# Mutating a nanobody against a HicB family antitoxin

The target was a type II toxin-antitoxin system HicB family antitoxin from Chloroflexota, possibly a single domain of it: MSDSITLKAETRLVDGVYWSGLSDLGLESSGDSLDMVHEELVHVVRSWIEFQDTAGTLGYSLSVIGFLDVRDETEIHLEFLEDLA

The starting nanobody was: QVQLVETGGGLVQPGGSLRLSCTASGFPVIFRIITWYRQAPGKQRELVAVIYGVRGRTNYTDSVRGRFTISRDNTKNMVYLQMNSLKPEDTAVYYCNVGISDSWGQGTQVTVSS

Predicted structure:
């Protein structure tokens, strides 16, 4: 049941510039196009995972937002929610 | 708690330089969008420069492009605004902010006058 988790990022268009983020984790980026902002957020998330893993806090940080039993082999997927409301 | 503190403002002659610093606590700056704004007396707050993304992408308002440089030091958790070739119209209180926040600090005053 904990072999894979999915982080769900929201994306907004604000004054002609795209914002995308994971508000529960305080991760965000920007871009001039949908593809750009998604690419930038992927880089932000990967860097955050490495930061947490090096600090030994990845499992804890994910548990705080509701993902339990995260292990070294657990896959972390990023999904973009494209409801631009 | 998330906090941003602006420093480095002062009085400078036209053509001079200043470097503003934004010290962040409670979050790593590399994961967020950090923006410098400024507000002159009687005017609306305006965007000056932004830095975002792991690779440190930047953008600037047209009136400062080529004169101002935004940068960051991820190990010190700081963002900077290097201001060169300063003009009297750059006189303002400068603020740094994170994401799309409505929360503003006290800012730092920059005055360009002969």
């Amino acid at each position: 049941m904990s072999d894979s988790i999915t982080l769900k990022a929201e994306t907004r268009l604000v004054d002609g510039v795209y914002w995308s983020g994971l508000s529960d984790l305080g991760l965000e980026s920007s871009g001039d196009s949908l593809d750009m902002v998604h690419e930038e957020l992927v880089h932000v998330v990967r860097s955050w995972i490495e930061f947490q893993d090096t600090a030994g806090t990845l499992g804890y940080s994910l548990s705080v937002i509701g993902f339990l039993d995260v292990r070294d082999e657990t896959e972390i997927h990023l999904e973009f929610l494209e409801d631009l409301a | 708690q998330v906090q941003l503190v602006e420093t480095g403002g002062g009085l400078v002659q036209p053509g001079g330089s200043l470097r503003l610093s934004c010290t962040a606590s409670g979050f790593p700056v590399i994961f967020r969008i950090i923006t410098w704004y400024r507000q002159a007396p009687g005017k609306q707050r305006e965007l000056v420069a932004v830095i975002y993304g792991v690779r440190g992408r930047t953008n600037y308002t047209d009136s400062v492009r080529g004169r101002f440089t935004i940068s960051r030091d991820n190990t010190k958790n700081m963002v900077y605004l290097q201001m060169n070739s300063l003009k009297p119209e750059d006189t303002a209180v400068y603020y740094c902010n994170v994401g799309i926040s409505d929360s503003w600090g006290q800012g730092t005053q920059v005055t360009v006058s002969s």

The site spanned target strands and a neighboring helix. The binder's Phe31 (CDR1) lay against the target's Leu27, Val44, Ser47, Trp48 and Phe51, and its backbone hydrogen-bonded to that of target Glu28. In CDR2, Arg55 and Arg57 formed salt bridges with target Glu40.

All structures and binding effects here were computed, and none was measured. Numbering is sequential along each chain. Every mutation was made in the binder, and each variant was compared with the parent sequence, the best design up to that point.

## Val54→Thr

Val54→Thr in CDR2 was predicted to destabilize the complex. Valine had touched His43 and Val44 on the target helix, whereas the variant had no reliable pose. A hydroxyl may have suited that spot less well than a methyl group in this background.

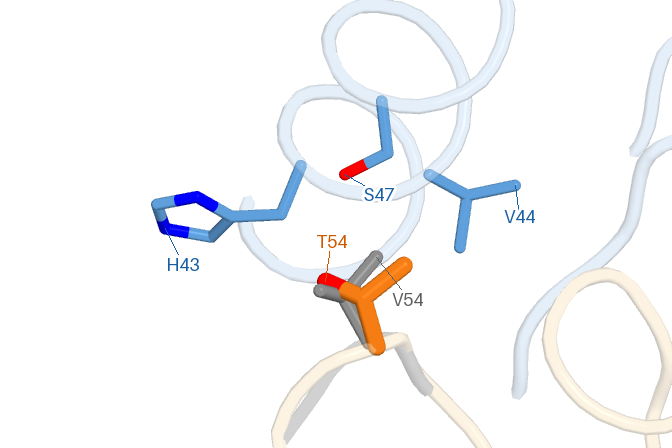
Val54→Thr beside target His43, Val44 and Ser47, with the old side chain gray, the new one orange and target residues blue. Dashes in these pictures mark polar contacts in a single prediction; some don't hold up in repeat predictions, and the text doesn't count them.

## Ile100→Leu

Ile100→Leu in CDR3 was strongly favored by the calculation. Isoleucine had only grazed target Arg12, while leucine rested against both Arg12 and Trp19. Branching farther from the backbone probably helped it reach the indole ring. This variant became the parent sequence.

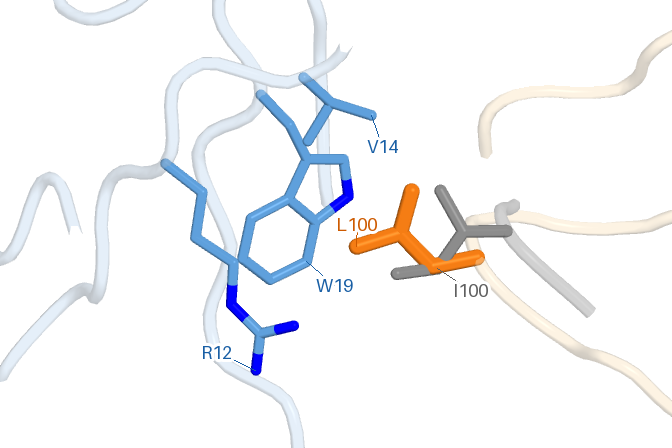
Ile100→Leu with target Arg12, Val14 and Trp19.

## Ile33→Val, Val54→Thr and Gly99→Arg

Together, Ile33→Val, Val54→Thr and Gly99→Arg scored above the parent sequence and were carried forward. Val33 kept isoleucine's contacts with target Trp19 and Glu28 to Ser30, and Thr54 retained target Val44. Arg99 gave up glycine's backbone hydrogen bond to target Glu28, but lay along Val14 and Trp19 and formed a salt bridge with Asp15. Nearby, the binder's Tyr52 gained target Gly31 and Glu40, while its Leu100 left Arg12. No single mutation could be credited.

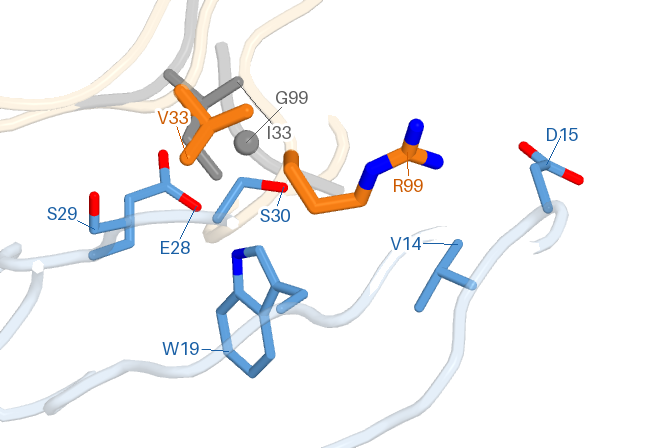
Ile33→Val and Gly99→Arg with target Val14, Asp15, Trp19 and Glu28 to Ser30.

## Gly53→Leu

With Gly53→Leu, the design ranked much lower. This CDR2 glycine had sat just within reach of target Ser29, Glu40 and Val44. The variant could not be placed with confidence, suggesting that leucine crowded the gap or strained the loop.

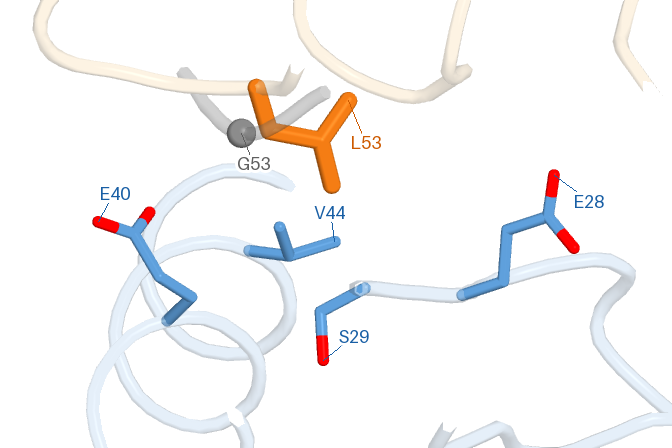
Gly53→Leu near target Glu28, Ser29, Glu40 and Val44.

## Arg57→Pro

The calculation strongly disfavored Arg57→Pro. Proline still touched target Glu40 but could not reproduce arginine's salt bridge. Its ring also restricts the backbone, so a distorted CDR2 may have mattered more than the lost charge.

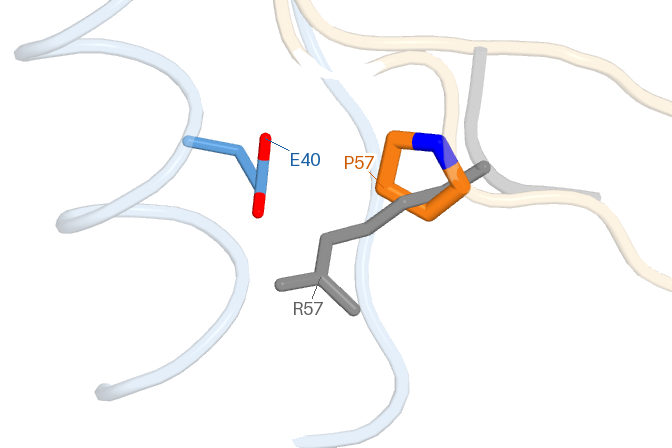
Arg57→Pro beside target Glu40.

## Tyr52→Pro

Tyr52→Pro was predicted to destabilize the complex greatly. Tyrosine had spanned target Ser30, Gly31 and Glu40, whereas proline only brushed Ser30. The binder's Phe31 and Thr54 also lost target Val44, hinting at a wider loosening.

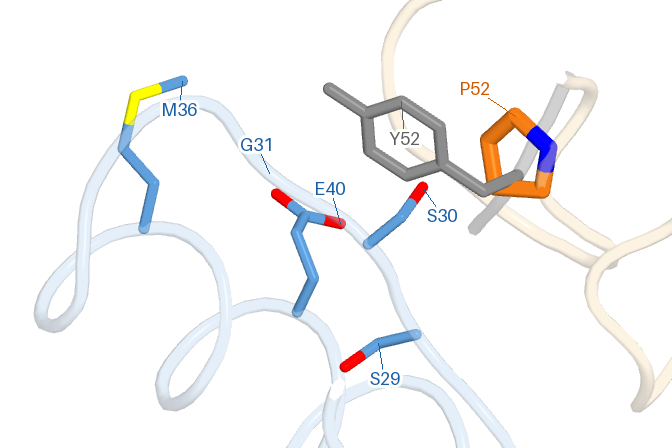
Tyr52→Pro with target Ser29 to Gly31, Met36 and Glu40.

## Tyr52→His

Tyr52→His scored below the parent sequence. Histidine touched target Ser30 and hydrogen-bonded to its backbone, but no longer reached Gly31 or Glu40. The new bond apparently did not make up for the smaller ring.

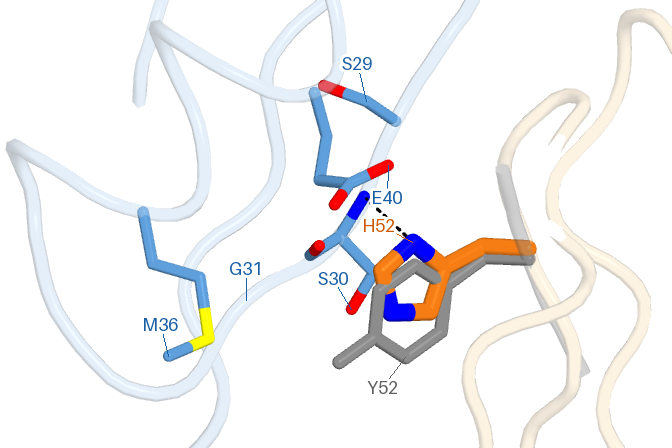
Tyr52→His with target Ser29 to Gly31, Met36 and Glu40.

## Val33→Thr

Val33→Thr in CDR1 ranked far lower. Valine had nestled against target Trp19 and Glu28 to Ser30, and the variant gave no dependable pose. Since the two side chains are similar in shape, the likely cost was burying a hydroxyl.

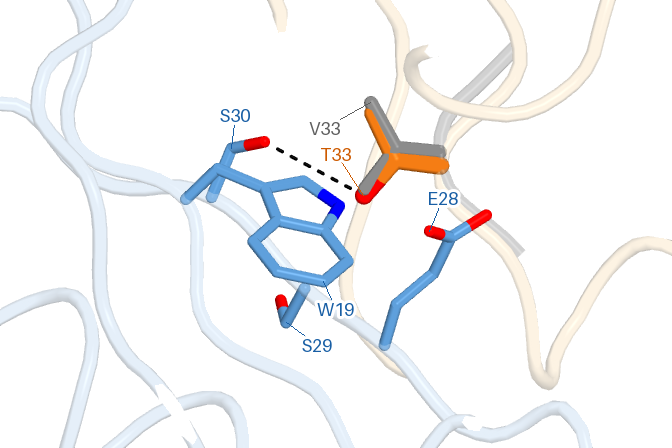
Val33→Thr with target Trp19 and Glu28 to Ser30.

## Asn59→Ile

Asn59→Ile in CDR2 was predicted to stabilize the complex. Asparagine had hydrogen-bonded to target Asp32, while isoleucine covered Val17, Gly31 and Asp32. Nonpolar packing was plausibly worth more than a bond for which water could compete. The binder's Arg55 also gained a hydrogen bond to target His43. This variant became the parent sequence.

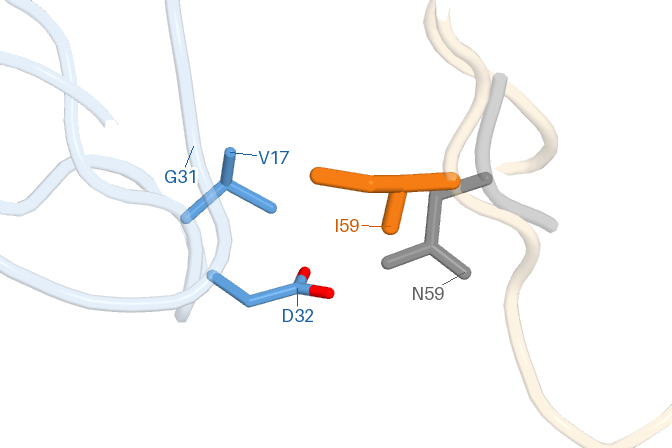
Asn59→Ile with target Val17, Gly31 and Asp32.

## Tyr52→Ile

Tyr52→Ile was heavily disfavored by the calculation. Isoleucine met target Ser29 and Ser30 but lost Gly31 and Glu40. As with proline and histidine, it seemed to lack tyrosine's reach from strand to helix.

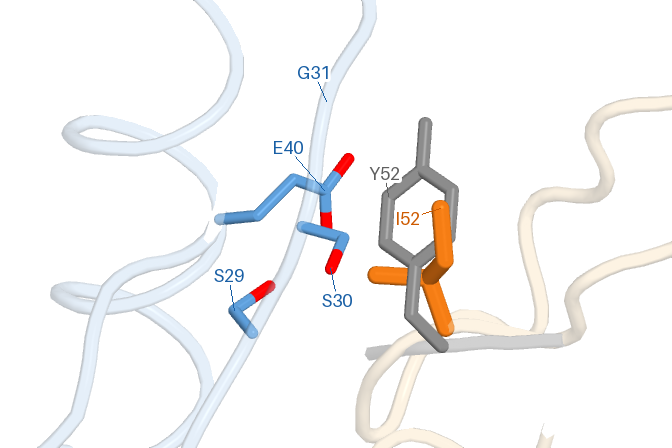
Tyr52→Ile with target Ser29 to Gly31 and Glu40.

## Arg99→Gly

The reversion Arg99→Gly scored about level with the parent sequence, which was kept. Contacts with target Val14, Asp15 and Trp19 disappeared, but the backbone hydrogen bond to Glu28 returned, as did the salt bridge from binder Arg32 to that glutamate. The two arrangements appeared to be an even trade.

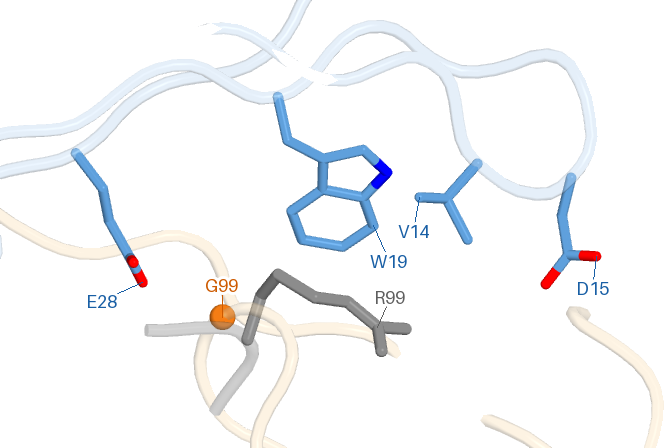
Arg99→Gly with target Val14, Asp15, Trp19 and Glu28.

## Phe31→Tyr, Arg57→Ser and Leu100→Ile

Combining Phe31→Tyr, Arg57→Ser and Leu100→Ile left the ranking essentially unchanged, and the mutations were not adopted. Tyr31 exchanged target Phe51 for Val44, and Ser57 lost the salt bridge to target Glu40. Ile100 kept the contacts leucine now made with target Trp19, Ser23, Gly26 and Glu28, and added Gly21. Opposing effects may have canceled, but the result suggested that the salt bridge was dispensable and that leucine's earlier advantage depended on context.

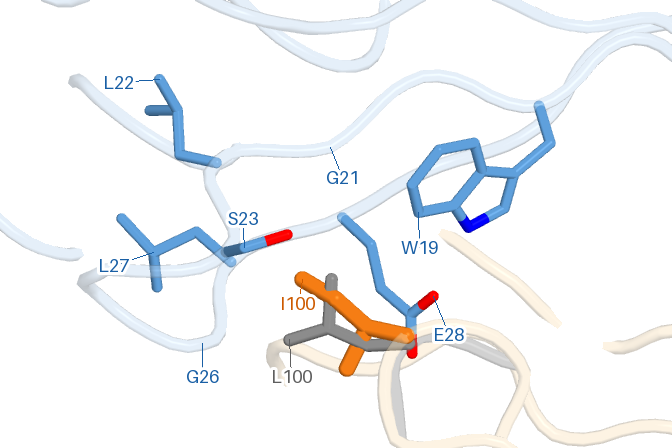
Leu100→Ile with target Trp19, Gly21 to Ser23 and Gly26 to Glu28.

## Ile59→Asn, Arg99→Gly and Leu100→Pro

The variant carrying Ile59→Asn, Arg99→Gly and Leu100→Pro scored far below the parent sequence, and its pose was uncertain. It gave up the isoleucine that had covered target Val17. Proline also lacks an amide hydrogen, which could have broken the backbone bond from Leu100 to target Glu28, though this effect was not isolated.

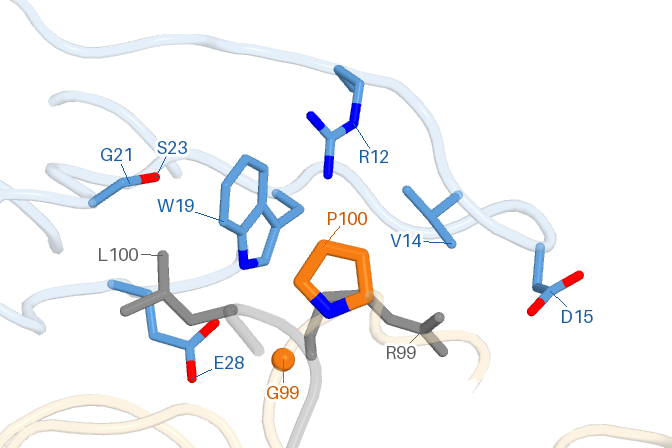
Leu100→Pro and Arg99→Gly, laid onto the earlier design's pose, near target Arg12, Asp15, Trp19 and Glu28.

## Phe31→Tyr, Tyr52→Phe and Gly53→Tyr

Phe31→Tyr, Tyr52→Phe and Gly53→Tyr together were predicted to destabilize the complex severely. No trustworthy pose emerged, so new contacts could not be read. Bulk at position 53 was a reasonable suspect given the leucine result, but the other mutations may have contributed.

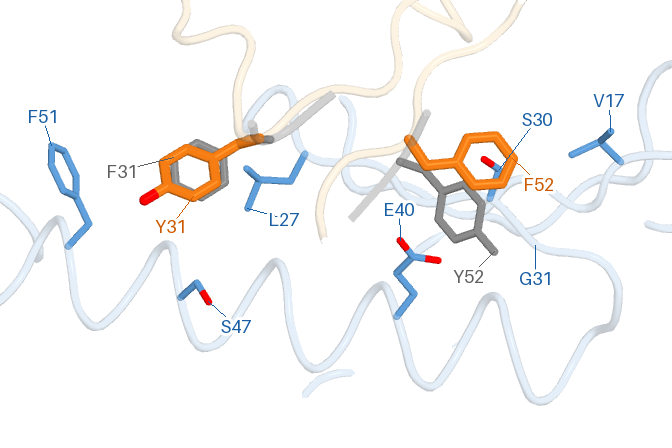
Phe31→Tyr and Tyr52→Phe near target Leu27, Ser30, Gly31, Glu40, Ser47 and Phe51.

## Phe31→Lys, Tyr52→Phe and Arg99→Asn

The calculation disfavored the set of Phe31→Lys, Tyr52→Phe and Arg99→Asn. The nanobody took a different pose, with Phe52 on target Arg46, Ile49 and Glu50 and Asn99 skimming target His43 and Arg46. Lys31 found no lasting partner. A charge in place of the ring that had met target Leu27 and Trp48 may have helped dislodge the binder.

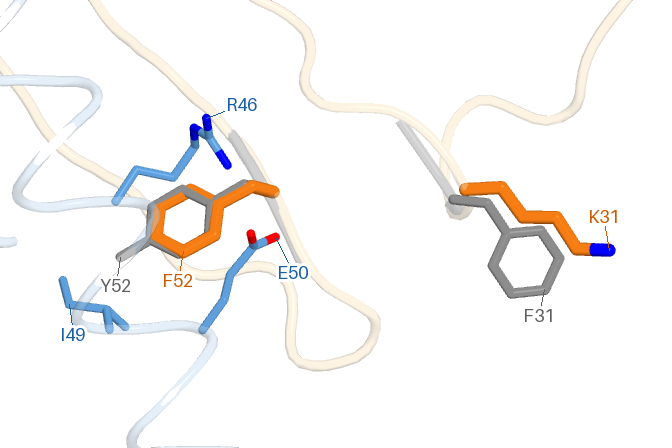
Tyr52→Phe and Phe31→Lys, with the old binder laid onto the new pose, and target Arg46, Ile49 and Glu50.

## Val33→Ala, Ile59→Asn and Leu100→Phe

With Val33→Ala, Ile59→Asn and Leu100→Phe, the design ranked lower. Ala33 lost target Trp19 and Ser30, and Asn59 traded packing for a hydrogen bond to target Asp32. Phe100 stayed on target Trp19 but shifted toward Arg12 and Val14, losing the backbone bond to Glu28. These losses probably added up, in unknown proportions.

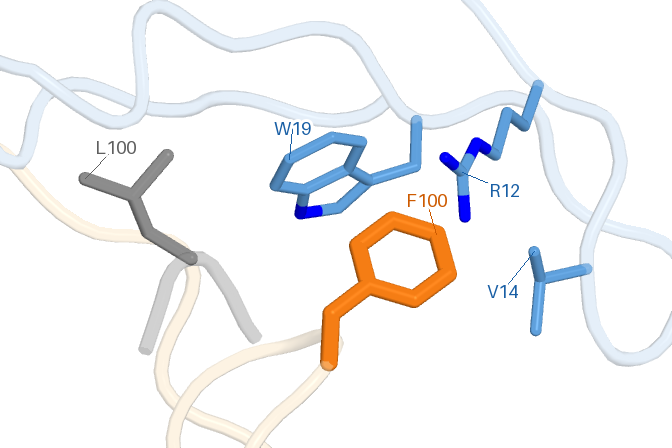
Leu100→Phe, with the old binder laid onto the new pose, beside target Arg12, Val14 and Trp19.

## The final design

The best design carried Ile33→Val, Val54→Thr, Asn59→Ile, Gly99→Arg and Ile100→Leu. It ranked far higher than the starting nanobody, and its interface was predicted with confidence.

Its sequence was: QVQLVETGGGLVQPGGSLRLSCTASGFPVIFRVITWYRQAPGKQRELVAVIYGTRGRTIYTDSVRGRFTISRDNTKNMVYLQMNSLKPEDTAVYYCNVRLSDSWGQGTQVTVSS

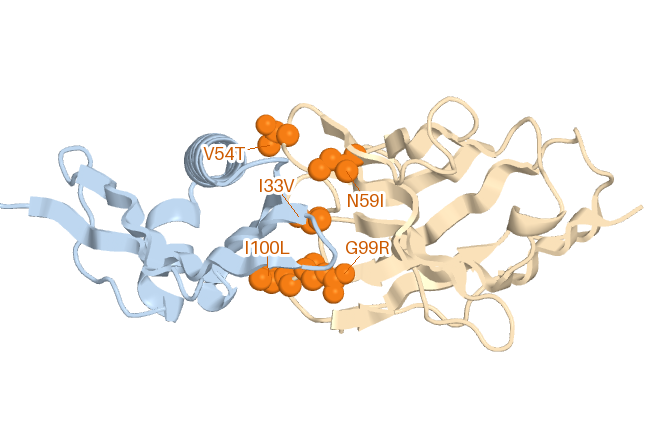
The final complex, with the target pale blue, the binder pale orange and side chains that differ from the start as orange spheres.

## What this target wants from a binder

The predictions favored nonpolar packing around backbone hydrogen bonds from binder positions 31, 33 and 100 to target Glu28. The best designs had an aromatic ring at 31 against target Leu27 and Trp48, valine at 33 and leucine at 100 against Trp19, and isoleucine at 59 over Val17. In CDR2, the calculation preferred tyrosine at 52, reaching from target Ser30 to Glu40, followed by glycine at 53.

Salt bridges seemed less important: position 99 accepted arginine or glycine, and 57 tolerated serine alongside other mutations. Threonine at 54 was disfavored alone but accepted in combination. The predictions argued against a hydroxyl at 33, smaller replacements at 52, bulk at 53 and proline at 57, and less certainly against lysine at 31 and proline at 100.